The target is a Cupin 2 conserved barrel domain-containing protein from Microbulbifer.

Target sequence: MHCKIAEMKSLMDTPTAQVQAEEAGGMTISHTQFSAGTDFAPLLSGLKDDSCQCPHWGYVLKGEVIVDYSDGQQEKVGAGEAYYLRPGHSVRFEEDTQCVEFSPTDELNEVLAHAGEKMAEFA

Starting nanobody, numbered sequentially like the target: EVQLVESGGGLVQPGGSLRLSCAASGRDSGFYVMGWFRQAPGKGRELVASISAFENRTYYPDSVEGRFTISRDNAKRMVYLQMNSLRAEDTAVYYCAASSNFNTRGDYDYWGQGTQVTVSS

This is the structural model for those sequences.
């Protein structure tokens, strides 16, 4: 199986965030683009250690991912680098960043449901 | 700048239906979360529906669950609220709102001027 990014299902399309994804083999293949200033930490509140527990494997095409782990460690992953994000992480971006990322579908959907619910619950 | 404009409010009988529309305009009108709020006389503003940019996931409080449906059309920059089986207690001013960030405190950055919905015999 293979696909072009343009053929993938769009999960998010805003001026500052684009996410396309395709499910295959129990994994979700994602293409992501996030503008500088994007920080996922607020969406993870209420999860274990206020962090994403879904492991991610990926590659940075452009920019840099800043990864904050719940144990206090930090990692910066730049363009041309492959990565594995172990459970207990949050990501943010100080540059416009483009990645291809692979995640277990069921675990990813759990995080996305939480994040969507968090965004939706407020008033 | 960014502007939200509601339409579709009006007078409807109990058990009736109404569809509200919210047009978003301006440079950065793609939002992470959009929602509908209502405020009845003498009461606080309450969320009645929201939709996130993540897979168009939705949320409804128990008071409207099963009766109201939020949807969005990103190409037209529109958000809709379909209200069915309307009751007198649904009478309120309805506001469209949007957040341009991953805010978890309910801090919506943009608000419309509101549209009146009146459910009366």
């Amino acid at each position: 199986m293979h696909c072009k990014i343009a053929e993938m299902k769009s999960l998010m399309d805003t001026p500052t965030a684009q996410v396309q994804a395709e499910e295959a083999g129990g994994m979700t293949i994602s293409h992501t683009q996030f503008s500088a200033g994007t920080d996922f930490a607020p969406l993870l509140s209420g999860l274990k250690d206020d962090s994403c527990q879904c492991p991610h494997w990926g590659y940075v095409l452009k920019g840099e991912v800043i990864v904050d782990y719940s144990d206090g460690q930090q990692e910066k992953v730049g363009a041309g680098e492959a990565y594995y994000l172990r459970p207990g992480h949050s990501v943010r971006f100080e540059e416009d960043t483009q990645c291809v990322e692979f995640s277990p579908t069921d675990e990813l959907n759990e995080v996305l449901a939480h994040a969507g619910e968090k965004m939706a619950e407020f008033a | 700048e960014v502007q939200l404009v509601e339409s579709g409010g009006g007078l409807v009988q109990p058990g009736g239906s109404l569809r509200l529309s919210c047009a978003a305009s301006g440079r950065d009108s793609g939002f992470y979360v959009m929602g509908w709020f209502r405020q009845a006389p003498g009461k606080g503003r309450e969320l009645v529906a929201s939709i996130s940019a993540f897979e168009n996931r939705t949320y409804y409080p128990d008071s409207v669950e099963g009766r109201f449906t939020i949807s969005r059309d990103n190409a037209k920059r529109m958000v809709y609220l379909q209200m069915n089986s309307l009751r007198a207690e649904d009478t309120a001013v309805y506001y469209c709102a949007a957040s341009s960030n991953f805010n978890t405190r309910g801090d919506y950055d943009y608000w419309g001027q509101g549209t009146q919905v009146t459910v009366s015999s």

The structures and binding effects described here all come from computation rather than measurement.

## Candidate 1: E55D

Against the starting design, the E55D variant loses on predicted affinity. The replacement shortens an acidic side chain in the binder's CDR2 by one carbon. Neither version settles into a reliable pose, so there are no contacts to explain the loss. E55 stays.

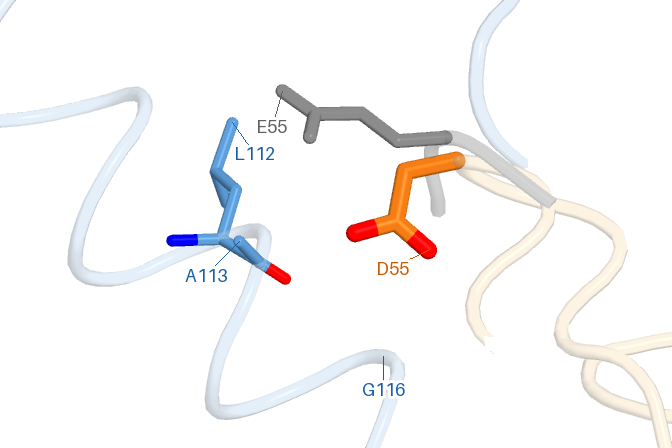
E55D near target L112, A113 and G116, with the old binder laid onto the new pose, the old side chain gray, the new one orange and target residues blue. The close-ups each come from a single predicted structure, whose polar contacts are dashed; only those that persist from model to model count as bonds in the text.

## Candidate 2: Y32V

With Y32V, the binder may well bind the target more avidly, according to the prediction. A credible pose now appears, with V32 in CDR1 resting against the target's strand residue M12. A compact nonpolar side chain probably fits here more easily than the bulky tyrosine. This candidate becomes the working design.

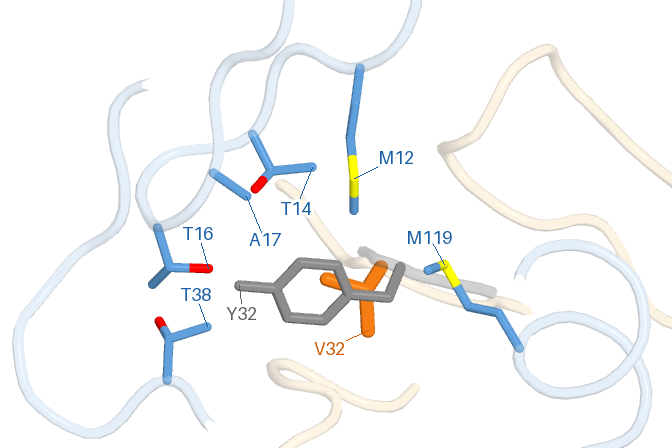
Y32V with target M12, T14, T16, A17, T38 and M119.

## Candidate 3: G30N

It would seem that G30N leaves predicted affinity about where it was. In CDR1, G30 only grazes target P15, whereas the asparagine hydrogen-bonds to the backbone of target D13. The new bond may do little more than replace one to water. The working design keeps G30.

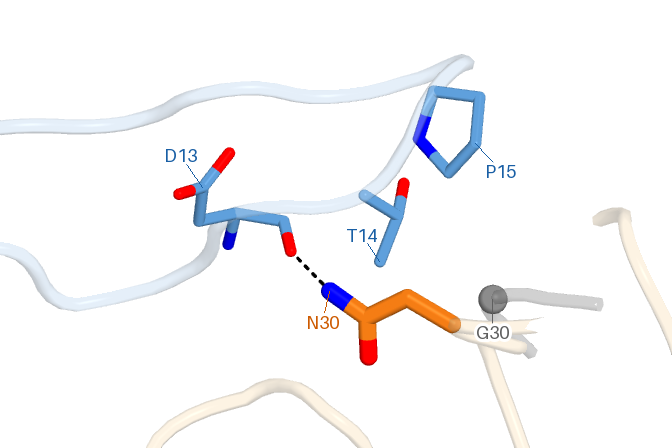
G30N with target D13, T14 and P15.

## Candidate 4: E55S

The computed verdict on E55S is greatly reduced binding. In the working design, E55 forms a salt bridge with target K9 and meets target L11 through both packing and a backbone-to-backbone hydrogen bond. With serine, the pose can no longer be trusted. Aspartate keeps the charge and also fared worse, though in the starting design, so glutamate's reach may matter as well as its charge. E55 is retained.

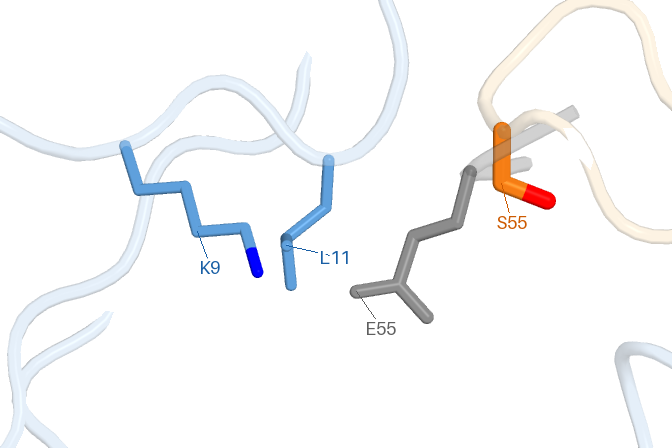
E55S laid onto the earlier design's pose, with target K9 and L11.

## Candidate 5: F102N

Against the working design, the F102N variant loses heavily on predicted affinity. F102, in CDR3, lies against target M12, T38, F40, L43 and M119, a largely hydrophobic patch. Asparagine is smaller and polar, and probably cannot cover that surface or make up for the water it would shed there. No dependable pose remains, and the replacement is dropped.

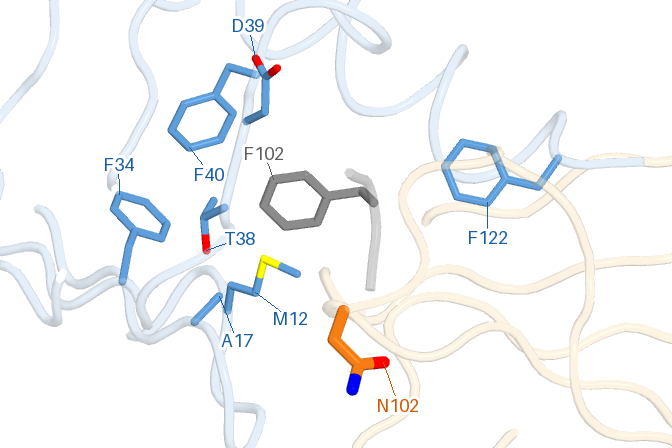
F102N laid onto the earlier design's pose, with target M12, A17, F34, T38, D39, F40 and F122.

## Candidate 6: T58I

With T58I, the binder is expected to bind the target far less avidly. T58, in CDR2, makes only glancing contact with target A120, yet the isoleucine variant has no convincing pose. So light a contact does not explain so large a loss. T58 stays.

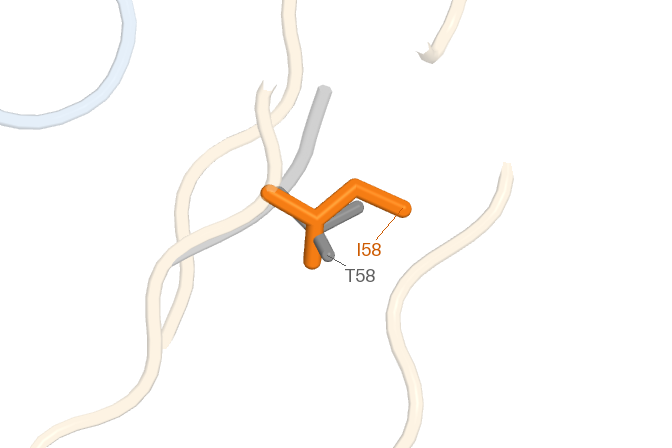
T58I laid onto the earlier design's pose, with no target residue close enough to be drawn.

## Candidate 7: G106M

It would seem that G106M leaves modelled affinity higher. G106, in CDR3, offers a backbone hydrogen bond to the backbone of target A123. Methionine gives that up and instead nestles against target P42, L43 and F122, nonpolar surface that likely suits its long, flexible side chain.

The surroundings shift too. Binder N101 gains packing with target T16, and binder F102 gains a backbone-to-backbone hydrogen bond with target D39 while leaving target T38. Binder V32 and S52 lose their packing with target M12 and A120, respectively. M106 is carried forward.

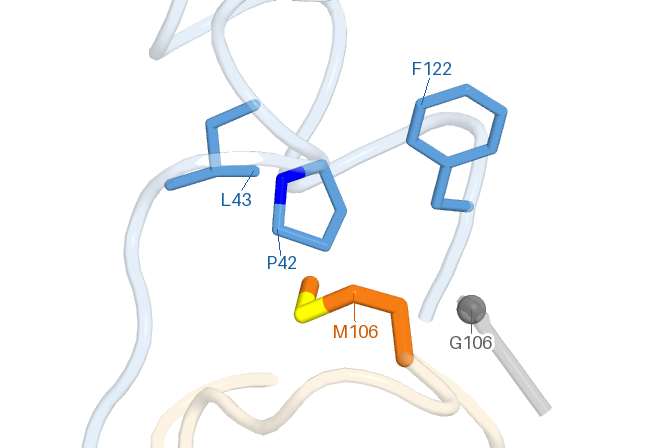
G106M with target P42, L43 and F122.

## Candidate 8: N101K

The predicted verdict on N101K is improved binding. N101, in CDR3, sits against target T16 and hydrogen-bonds to target T38. The lysine lies along T16, G37 and T38 in the target's loops and hydrogen-bonds to the backbone of A36. No salt bridge appears, so the benefit plausibly comes from a longer side chain that packs along its stem and bonds at its tip. Binder Y108 also gains a hydrogen bond to the backbone of target F122. K101 joins the working design.

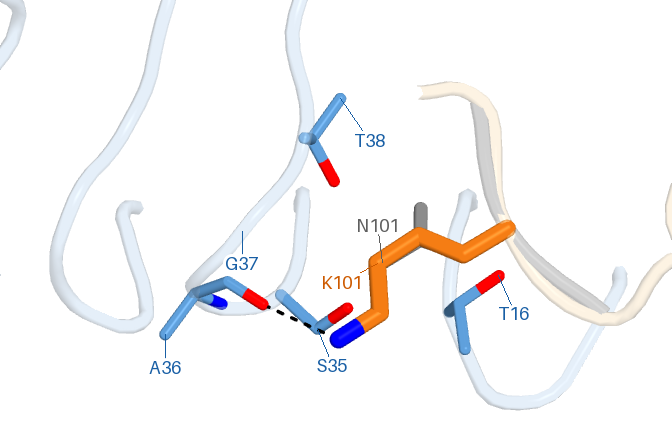
N101K with target T16, S35, A36, G37 and T38.

## Candidate 9: V33D

Against the working design, the V33D variant loses by a wide margin on computed affinity. V33, in CDR1, leans on target F122, while the aspartate variant cannot be placed with confidence. Burying a carboxylate beside a phenyl ring is probably costly. V33 is kept.

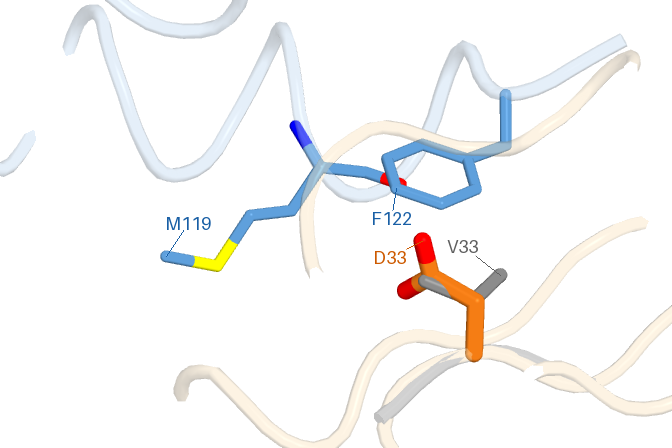
V33D laid onto the earlier design's pose, with target M119 and F122.

## Candidate 10: Y59L

With Y59L, the prediction is that the binder holds the target less avidly. Both tyrosine and leucine at this CDR2 position touch the target's helical A120 and E121, but the variant loses the hydrogen bond from binder Y108 to the backbone of target F122. The broad aromatic ring may support this end of the target better than leucine can. Y59 stays.

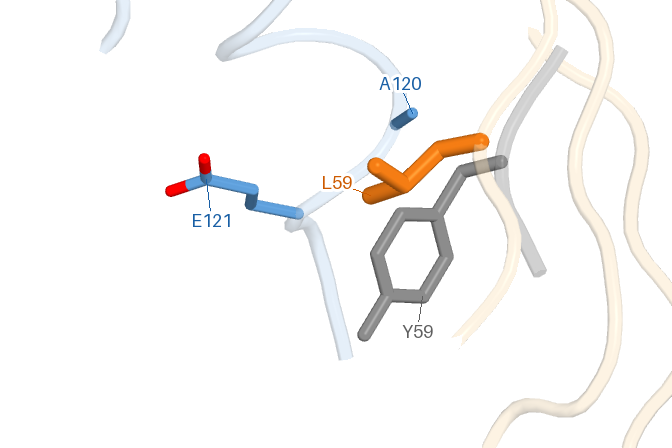
Y59L with target A120 and E121.

## Candidate 11: F102I/T104A

It would seem that F102I/T104A, both in CDR3, leaves predicted affinity higher. I102 keeps the phenylalanine's packing with target M12, F40, L43 and M119 and its backbone hydrogen bond to D39, but no longer reaches F122. Where T104 rested on target D39, A104 only brushes D39 and P42.

Elsewhere, binder L47 meets target A123 and binder R57 hydrogen-bonds to the backbone of target A113. Binder V33 and S99 lose contact with target F122, and binder F54 with target M119. The smaller side chains may let the binder seat differently, but neither replacement can be credited alone. Both are carried forward.

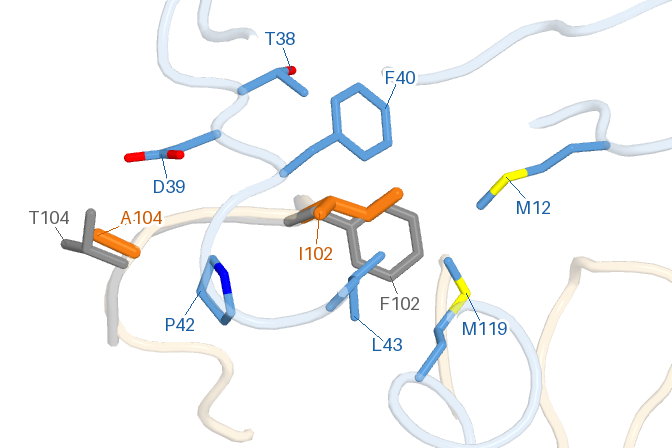
F102I/T104A with target M12, T38, D39, F40, P42, L43 and M119.

## Candidate 12: G30N

The computed verdict on G30N, now in the updated working design, is essentially unchanged binding. G30 skims target T14 and P15, while N30 packs against T14 and again hydrogen-bonds to the backbone of D13. Binder F54 regains target M119, but binder E55 loses its packing with target L11. These changes appear to bring no net benefit, and G30 remains.

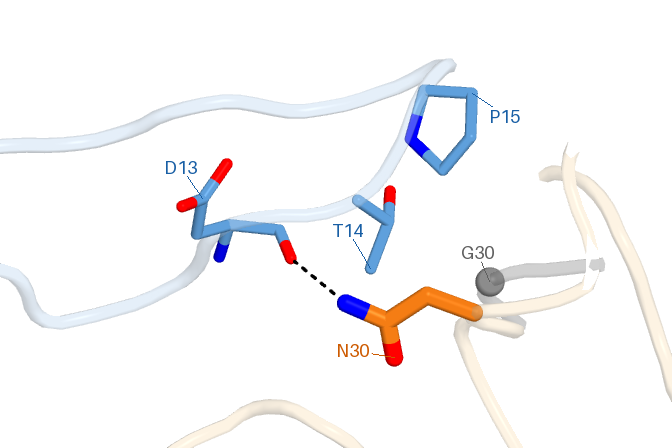
G30N with target D13, T14 and P15.

## Candidate 13: R57M

Against the working design, the R57M variant roughly ties on predicted affinity. R57, in CDR2, hydrogen-bonds to the backbone of target A113 and lies against G116 in the same helix. Methionine trades the bond for packing with target E117 and keeps G116, while binder F54 picks up target M119. The added packing may offset the lost bond, suggesting that the charge is dispensable. The working design keeps R57.

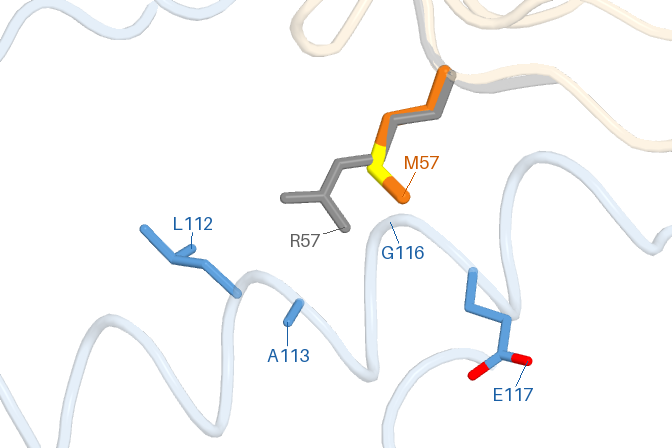
R57M with target L112, A113, G116 and E117.

## Candidate 14: S99M

With S99M, the binder may well bind more avidly, as modelled. S99, in CDR3, has no persistent contact with the target, and methionine only just reaches target F122. Binder A104 now packs against target D39, while binder E55 loses its salt bridge to target K9 and its packing and backbone bond with L11. These contacts do not readily explain the gain. M99 is carried forward.

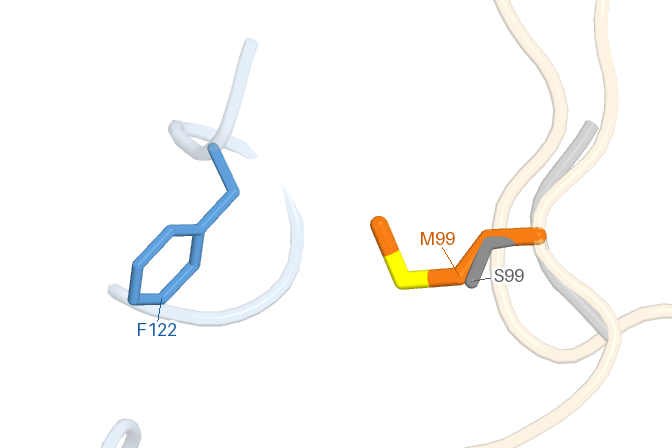
S99M with target F122.

## Candidate 15: V32K

It would seem that V32K leaves predicted affinity much lower. V32 sits against target M12 and T14, and with lysine no reliable pose is found. Since tyrosine also fared worse than valine, this CDR1 site probably suits a small nonpolar side chain better than a large or charged one. V32 stays.

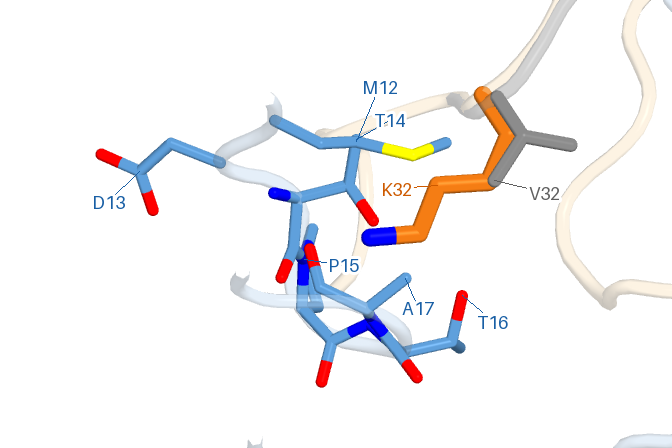
V32K laid onto the earlier design's pose, with target M12, D13, T14, P15, T16 and A17.

## What the predictions favor

The best design overall is candidate 14, carrying Y32V/S99M/N101K/F102I/T104A/G106M. It has a confident modelled interface and is predicted to bind far better than the starting nanobody.

Final sequence: EVQLVESGGGLVQPGGSLRLSCAASGRDSGFVVMGWFRQAPGKGRELVASISAFENRTYYPDSVEGRFTISRDNAKRMVYLQMNSLRAEDTAVYYCAAMSKINARMDYDYWGQGTQVTVSS

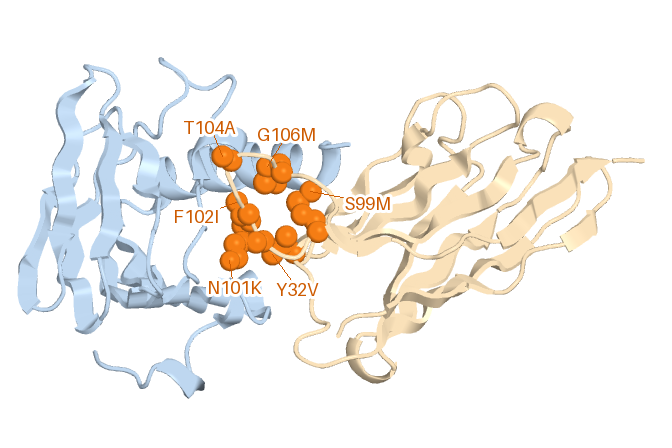
The whole final complex, with the target pale blue, the binder pale orange and side chains that differ from the start as orange spheres.

The predictions favor nonpolar coverage of target M12, F40, P42, L43, M119 and F122. On the binder, this means a sizeable hydrophobic residue at 102, whose backbone also bonds to target D39, and methionine at 106. Isoleucine at 102 is supported only together with alanine at 104. Compact valines suit binder positions 32 and 33, which finally rest on target M12/T14 and M119, respectively. Methionine is preferred to serine at 99, for unclear reasons.

Around this core, lysine at binder position 101 suits the target's A36–T38 loop, and tyrosine beats leucine at 59, against target A120 and E121. Binder F54 covers target L11, L112, G116 and M119, though it is never varied. Binder positions 30 and 57 tolerate the alternatives tried, without gain.

The predictions disfavor tyrosine or lysine at binder position 32, aspartate at 33, asparagine at 102 and isoleucine at 58. Shortening E55 is also unfavorable where tested, although its target contacts are gone in the final design. An added hydrogen bond, as with G30N, need not raise predicted affinity.